The target is a phage tail protein from Edwardsiella piscicida, and the binder is a nanobody (VHH). The site is a mostly helical surface bordered by loops, where glutamates lie among hydrophobic and neutral polar side chains.

Target sequence: MLYKELLLKPNSSPITIDAFGQKVTIRRLTAMELMEYNNSIDAEKGNAQALSELGVNLFLSALVHRDGSKPSPKELPTAAQVLSCQAQADILQAVTDVQRHSYGTLEEAKKN

Starting nanobody: EVQLVESGGGLVQAGGSLRLSCVASGIKLKPSIMAWYRQPPGNERDWVATIFLKITSYADSVKGRFTVSRDNAKNTLYLQMNSLEPEDTATYYCWDNNNEIWGQGTLVTVSS

Folding the sequences together gives this model.
């Protein structure tokens, strides 16, 4: 088998975390997905609502079922619903958990 | 004022391809979770595909045949539909999850 084939196989690495008092499963985002998110955060600098929506949408886009399959949008709340129902500290924790799982360490997540 | 306008539907033979467009005005598409849904005649709207930044997901029935994409410069969402089957016949809607807005839809008819 070629390295080209072996090294491009995706590994979502699903884990269970606590978010908003519930057990949920998140996948590991790819490096490209994280880079695009970081670029979008920079682009919305000074727009608190847009930054909050981007964070919630990153968390929602990382959710998977226990078998690793992706939920449809109807299975998920909207960013507006999450922002109106949940405390900012809990939202920040959920977003941080996705970033930490995706970067692999807290120190790597802090650099970004 | 936020509006979504779909286009590109039509009559196509089985095995053919179509590209649908959804042009947004009054919002930027990039920070939103955007989706395509379809409504077969006499049935409920079914989820087809979702995009947030570079993150995409697809219903099992369209995986490998359909591709969702976005052109940020044109503020336009696309659905490339290949290897069309008669079961793909439906009105296709674009959905902005952040603003909870539907487009008016574009009809796709796939003949045998």
């Amino acid at each position: 088998m070629l390295y080209k084939e072996l090294l491009l196989k995706p590994n979502s690495s699903p884990i269970t975390i606590d978010a908003f008092g519930q057990k949920v499963t998140i996948r590991r985002l790819t490096a490209m997905e994280l880079m695009e998110y970081n670029n979008s955060i920079d682009a919305e600098k000074g727009n608190a609502q847009a930054l909050s929506e981007l964070g919630v949408n990153l968390f929602l886009s990382a959710l998977v079922h226990r078998d690793g399959s992706k939920p449809s949008p109807k299975e998920l709340p909207t960013a507006a619903q999450v922002l109106s129902c949940q405390a900012q500290a809990d939202i920040l924790q959920a977003v941080t958990d996705v970033q930490r799982h995706s970067y692999g360490t807290l120190e790597e997540a802090k650099k970004n | 004022e936020v509006q979504l306008v779909e286009s590109g539907g039509g009559l196509v033979q089985a095995g053919g391809s179509l590209r649908l467009s959804c042009v947004a005005s009054g919002i930027k598409l990039k920070p939103s979770i955007m989706a395509w849904y379809r409504q077969p005649p006499g049935n409920e709207r079914d989820w087809v595909a979702t995009i947030f930044l570079k993150i995409t997901s697809y219903a099992d029935s369209v995986k490998g045949r359909f591709t969702v994409s976005r052109d940020n410069a044109k503020n336009t969402l696309y659905l490339q539909m290949n290897s069309l089957e008669p079961e793909d016949t439906a009105t296709y809607y674009c959905w902005d999850n952040n603003n909870e807005i539907w487009g008016q839809g574009t009809l796709v008819t796939v003949s045998s």

All structures and outcomes here are computed predictions, plausible but untested by experiment. Residues are numbered sequentially along each chain, not by an antibody scheme.

At the start, the binder's CDR2 lies against target helix residues that include Glu36, Tyr37, Leu54 and Leu58, and reaches Lys70 in a loop. CDR1 meets target Glu44, Leu54 and Asn57, CDR3 meets Asn57 and Thr78, and the framework touches Ser72 and Pro73. Each mutant is compared with the parent sequence, meaning the best design so far.

The K30R mutant, in CDR1, is far superior by the score. Binder Lys30 only grazes target Ser40, whereas Arg30 rests against Ser40, Ala43 and Glu44 and forms a salt bridge with Glu44. Binder Pro31 also gains contact with target Ala50. Arginine's longer reach and broad, charged tip probably suit this acidic stretch of helix. The substitution is carried forward.

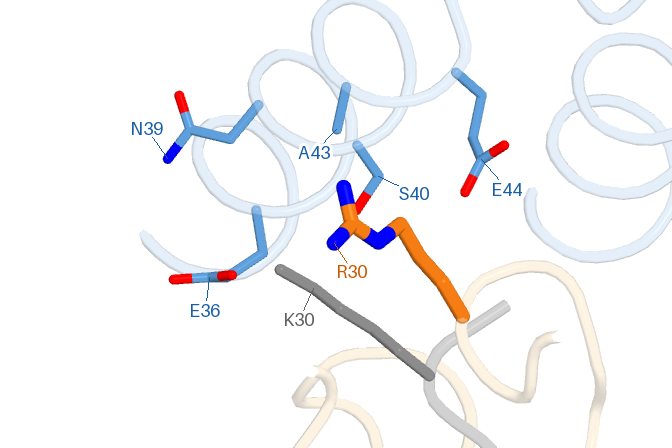
K30R, with the old side chain in gray, the new one in orange, and target Glu36, Asn39, Ser40, Ala43 and Glu44 in blue. Here and below, any dashes link polar atoms that lie close in one sampled model; the discussion ignores those that don't recur across predictions.

In CDR2, L53V is far inferior by the score. Binder Leu53 fits against target Glu36, Tyr37, Ser40 and Leu54, but the shorter valine keeps only Glu36. CDR1's contacts shift too: Arg30 trades target Ser40 and Ala43 for Ala50 and a salt bridge to Glu53, and binder Lys28 loses its bridge to target Glu44. Valine seems too short to fill the space.

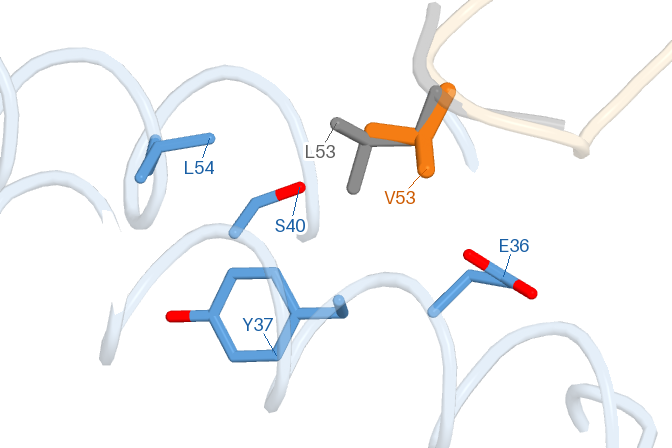
L53V beside target Glu36, Tyr37, Ser40 and Leu54.

Next door, F52V gives a mutant far inferior to the parent sequence. The ring of binder Phe52 lies on target Leu54, Asn57 and Leu58. With valine, the nanobody cannot be placed reliably, so its new contacts are unknown. A likely cause is the loss of a broad hydrophobic surface covering the two leucines.

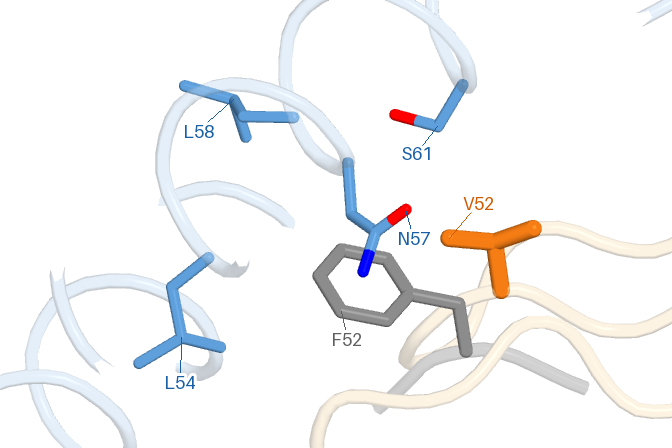
F52V with target Leu54, Asn57, Leu58 and Ser61.

By the score, the CDR2 substitution S57D is superior. Binder Ser57 hardly reaches target Lys70, while Asp57 settles against it. A negative charge near the lysine may help, although no salt bridge is modelled. Asp57 joins Arg30 in the parent sequence.

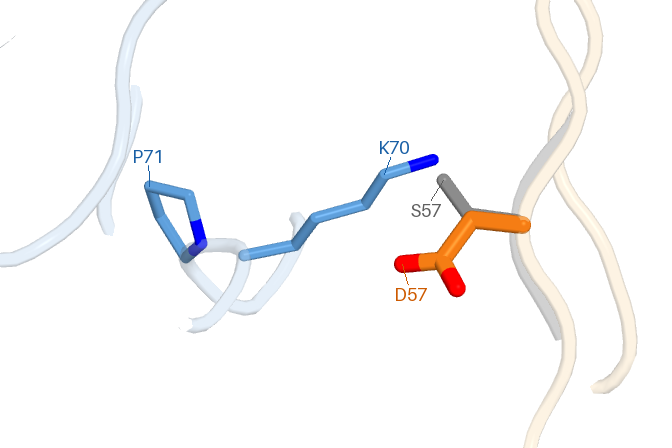
S57D near target Lys70 and Pro71.

The L53G mutant ranks as far inferior. Without a side chain, binder position 53 loses target Tyr37, Ser40 and Leu54 and only brushes Glu36. Binder Lys54 picks up target Met32 and Glu33, which apparently cannot make up for the missing leucine.

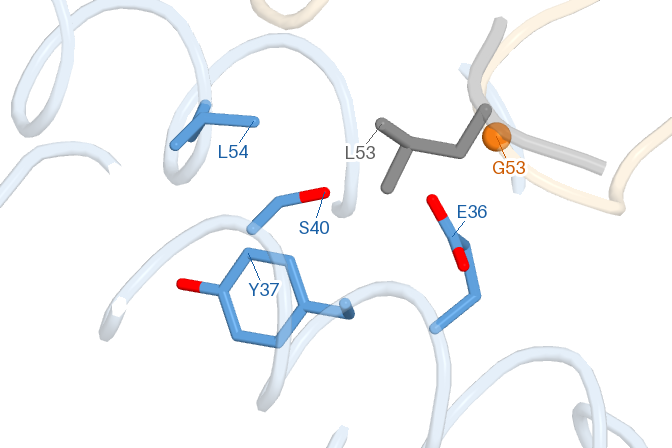
L53G among target Glu36, Tyr37, Ser40 and Leu54.

Made in the parent sequence that now carries Asp57, L53V is far inferior by the score. Valine again retains only target Glu36. This time no contacts change elsewhere, which strengthens the inference that the damage comes from lost packing at position 53 itself.

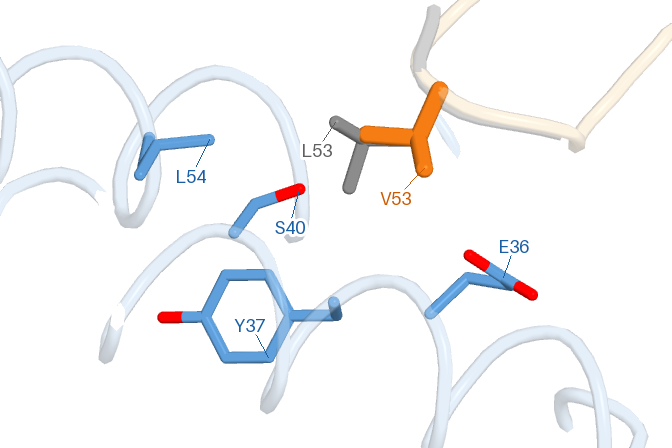
L53V in the Asp57 background, with target Glu36, Tyr37, Ser40 and Leu54.

D57Y leaves the score about level. Where binder Asp57 touches target Lys70, tyrosine also lies against Arg27 and hydrogen-bonds to it and to the backbone of Ser61. Other CDR2 residues gain contact with target Glu33, Ser61 and Pro73, but binder Thr56 loses its backbone hydrogen bond to target Lys70. Gains and losses may cancel, and a negative charge is evidently not the only option here. Asp57 stays.

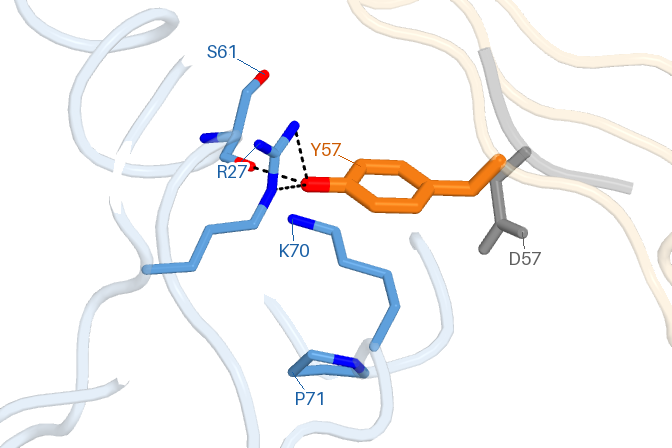
D57Y with target Arg27, Ser61, Lys70 and Pro71.

Pairing K28N in CDR1 with N98H in CDR3 yields a mutant inferior by the score. At binder position 28, the salt bridge to target Glu44 becomes a hydrogen bond. At position 98, a hydrogen bond to target Asn57 gives way to packing against Glu53 and Ala80. Either exchange could be costly, and this mutant does not separate them.

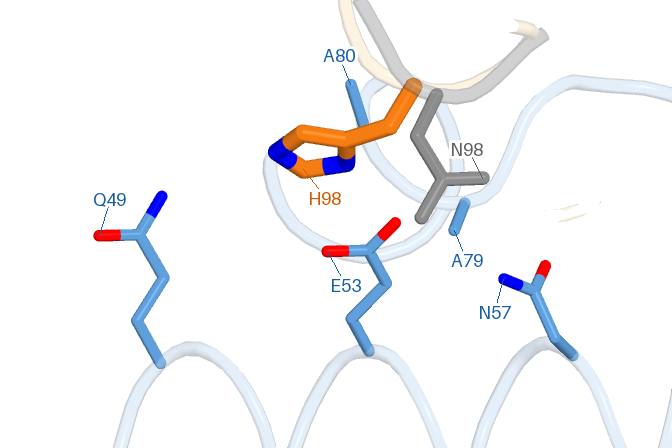
N98H beside target Gln49, Glu53, Asn57, Ala79 and Ala80.

With I33K, in CDR1, the score is essentially unchanged. Binder Ile33 rests on target Asn57, whereas lysine only skims Asn57 and Leu76, and binder Leu53 loses contact with target Ser40. Neither weakened contact seems to contribute much. The substitution is not kept.

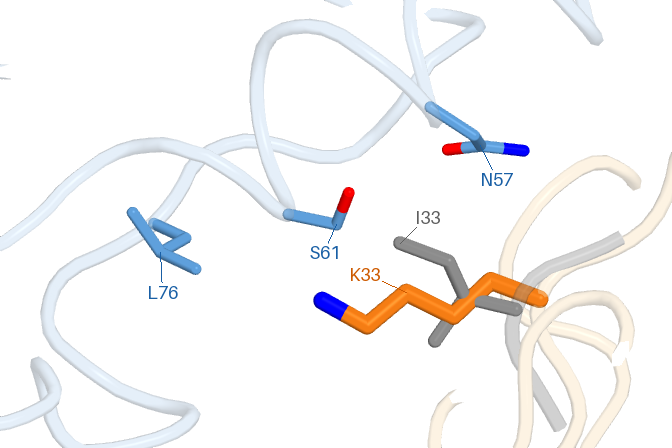
I33K near target Asn57, Ser61 and Leu76.

The CDR2 mutant I55W is inferior by a wide margin. Binder Ile55 sits against target Glu33 and Ser61. Tryptophan keeps both and adds Leu29, Leu58 and a hydrogen bond to Glu36. However, binder Leu53 loses target Ser40 and Leu54, and binder Thr56 loses its bond to target Lys70. The bulky ring appears to win its contacts by displacing more valuable ones nearby.

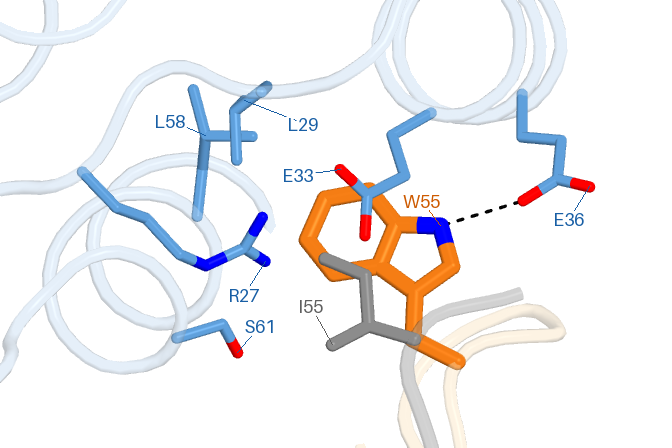
I55W among target Arg27, Leu29, Glu33, Glu36, Leu58 and Ser61.

Together, the CDR1 substitutions K28N and I33N are superior by the score. Binder Asn28 hydrogen-bonds to target Glu44 in place of the salt bridge, binder Asn33 keeps little of isoleucine's contact with target Asn57, and binder Leu53 loses target Ser40. These contacts do not explain the gain, and neither substitution can be credited alone. Both enter the parent sequence.

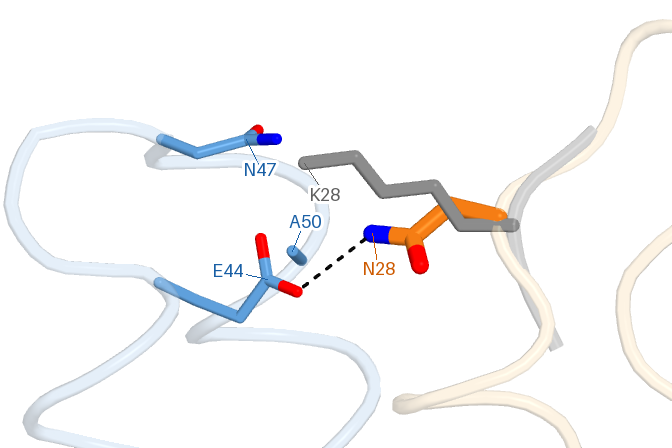
K28N with target Glu44, Asn47 and Ala50.

In CDR3, N97K is inferior to the new parent sequence. Like binder Asn97, lysine touches target Thr78, and it adds a hydrogen bond to the backbone of Pro73. The contacts offer no clear reason for the decline, though confining a flexible, charged side chain may cost more than the bond returns.

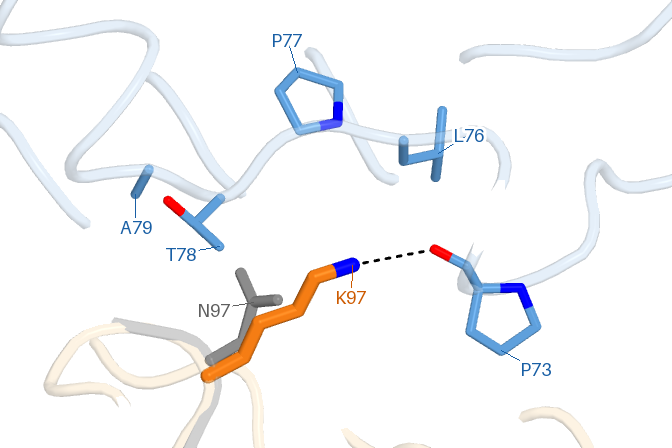
N97K beside target Pro73, Leu76, Pro77, Thr78 and Ala79.

The score marks L53K as far inferior. Binder Leu53 contacts target Glu36, Tyr37 and Leu54, but the lysine mutant yields no dependable arrangement of the complex. Despite the nearby glutamate, the space beside the tyrosine and leucine probably needs a hydrophobic occupant.

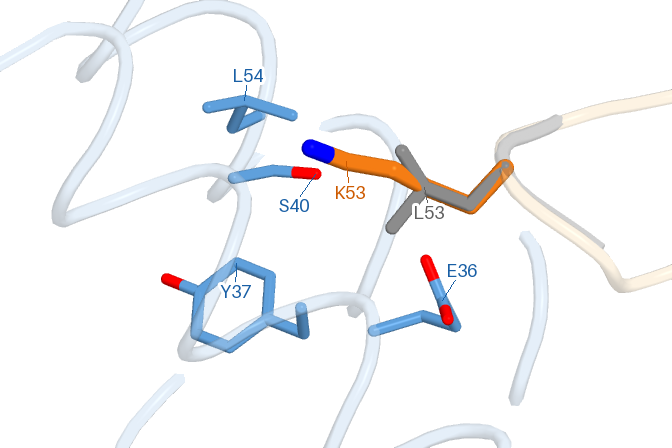
L53K laid onto the parent sequence's pose, with target Glu36, Tyr37, Ser40 and Leu54.

A mutant combining R30Q in CDR1 and I55V in CDR2 is far inferior by the score. Binder Gln30 gives up target Ala43 and Glu44, including the salt bridge, and scarcely meets Ser40, while binder Val55 keeps isoleucine's partners, target Glu33 and Ser61. Binder Pro31 loses target Ala50 and its bond to Asn57, and binder Leu53 loses target Leu54, although binder Asn33 and Lys54 gain contacts. Losing arginine is a plausible cause, but valine may share the blame.

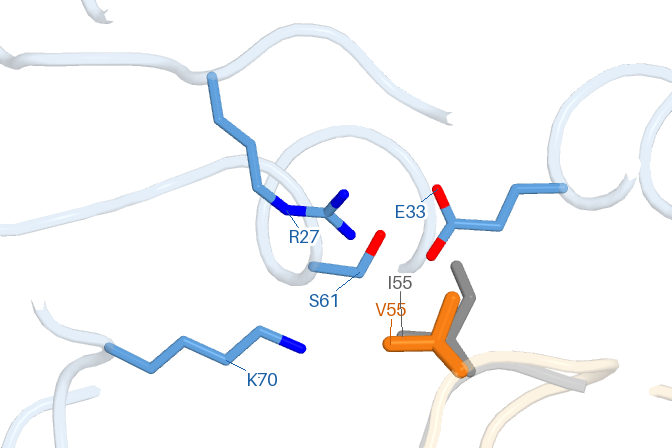
I55V near target Arg27, Glu33, Ser61 and Lys70.

P31H, in CDR1, proves inferior by the score. Binder Pro31 lies against target Ala50 and Leu54, with a backbone hydrogen bond to Asn57. Histidine keeps only Leu54 and reaches Glu44. Binder Asn33 now bonds to target Asn57, but binder Arg30 loses its packing against target Ser40, Ala43 and Glu44. The compact, rigid proline may hold the loop in a shape that seats the arginine.

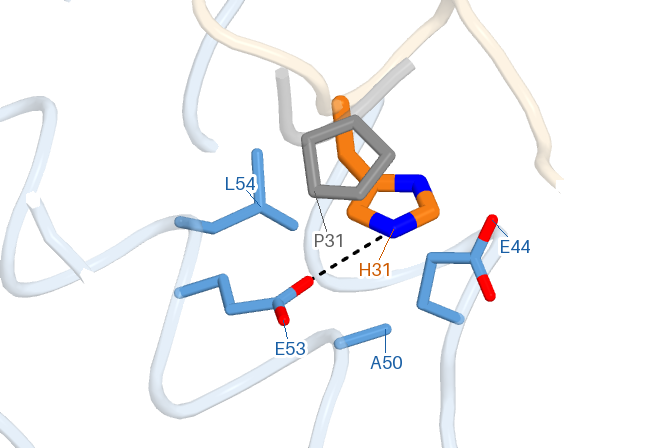
P31H with target Glu44, Ala50, Glu53 and Leu54.

The CDR3 mutant N97Q is on a par with the parent sequence. Glutamine touches target Thr78 as asparagine does, and binder Leu53 loses target Glu36 at no evident cost. Either neutral amide seems acceptable, and Asn97 is retained.

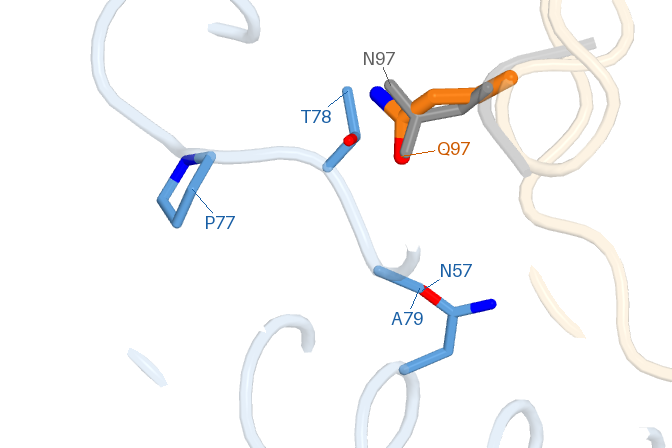
N97Q beside target Asn57, Pro77, Thr78 and Ala79.

The best design overall carries K28N, K30R, I33N and S57D. It is far superior to the starting nanobody by the score, and its interface is predicted with confidence.

Final nanobody: EVQLVESGGGLVQAGGSLRLSCVASGINLRPSNMAWYRQPPGNERDWVATIFLKITDYADSVKGRFTVSRDNAKNTLYLQMNSLEPEDTATYYCWDNNNEIWGQGTLVTVSS

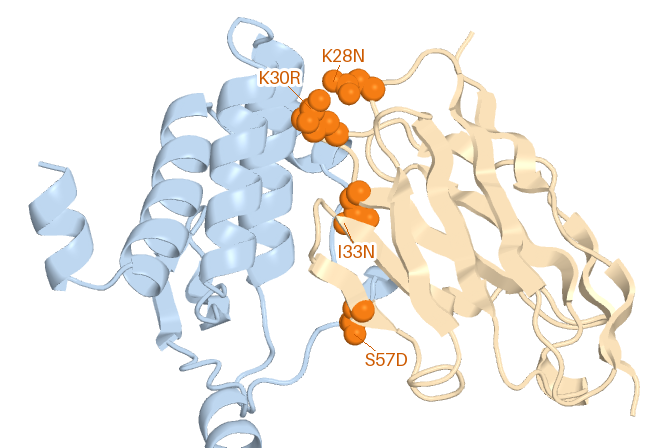
The whole final complex, with the target in pale blue, the binder in pale orange, and side chains that differ from the start as orange spheres.

For this target, the predictions favor a hydrophobic CDR2 core: binder Phe52 over target Leu54 and Leu58, and binder Leu53 against target Tyr37 and Leu54. In CDR1 they favor Arg30, salt-bridged to target Glu44, with proline beside it at position 31. Binder Ile55 offers a moderate size that leaves the backbone bond from Thr56 to target Lys70 intact.

There is more latitude elsewhere in the binder. Position 57 accepts aspartate or tyrosine, position 33 need not be hydrophobic, and position 97 takes either neutral amide. Asn28 and Asn33 are supported only as a pair. The predictions argue against shrinking positions 52 or 53, lysine at 53 or 97, tryptophan at 55, histidine at 31, and the combinations R30Q with I55V and K28N with N98H. Added contacts alone are a poor guide to predicted binding, especially when they come at the expense of those made by binder Arg30 and Leu53.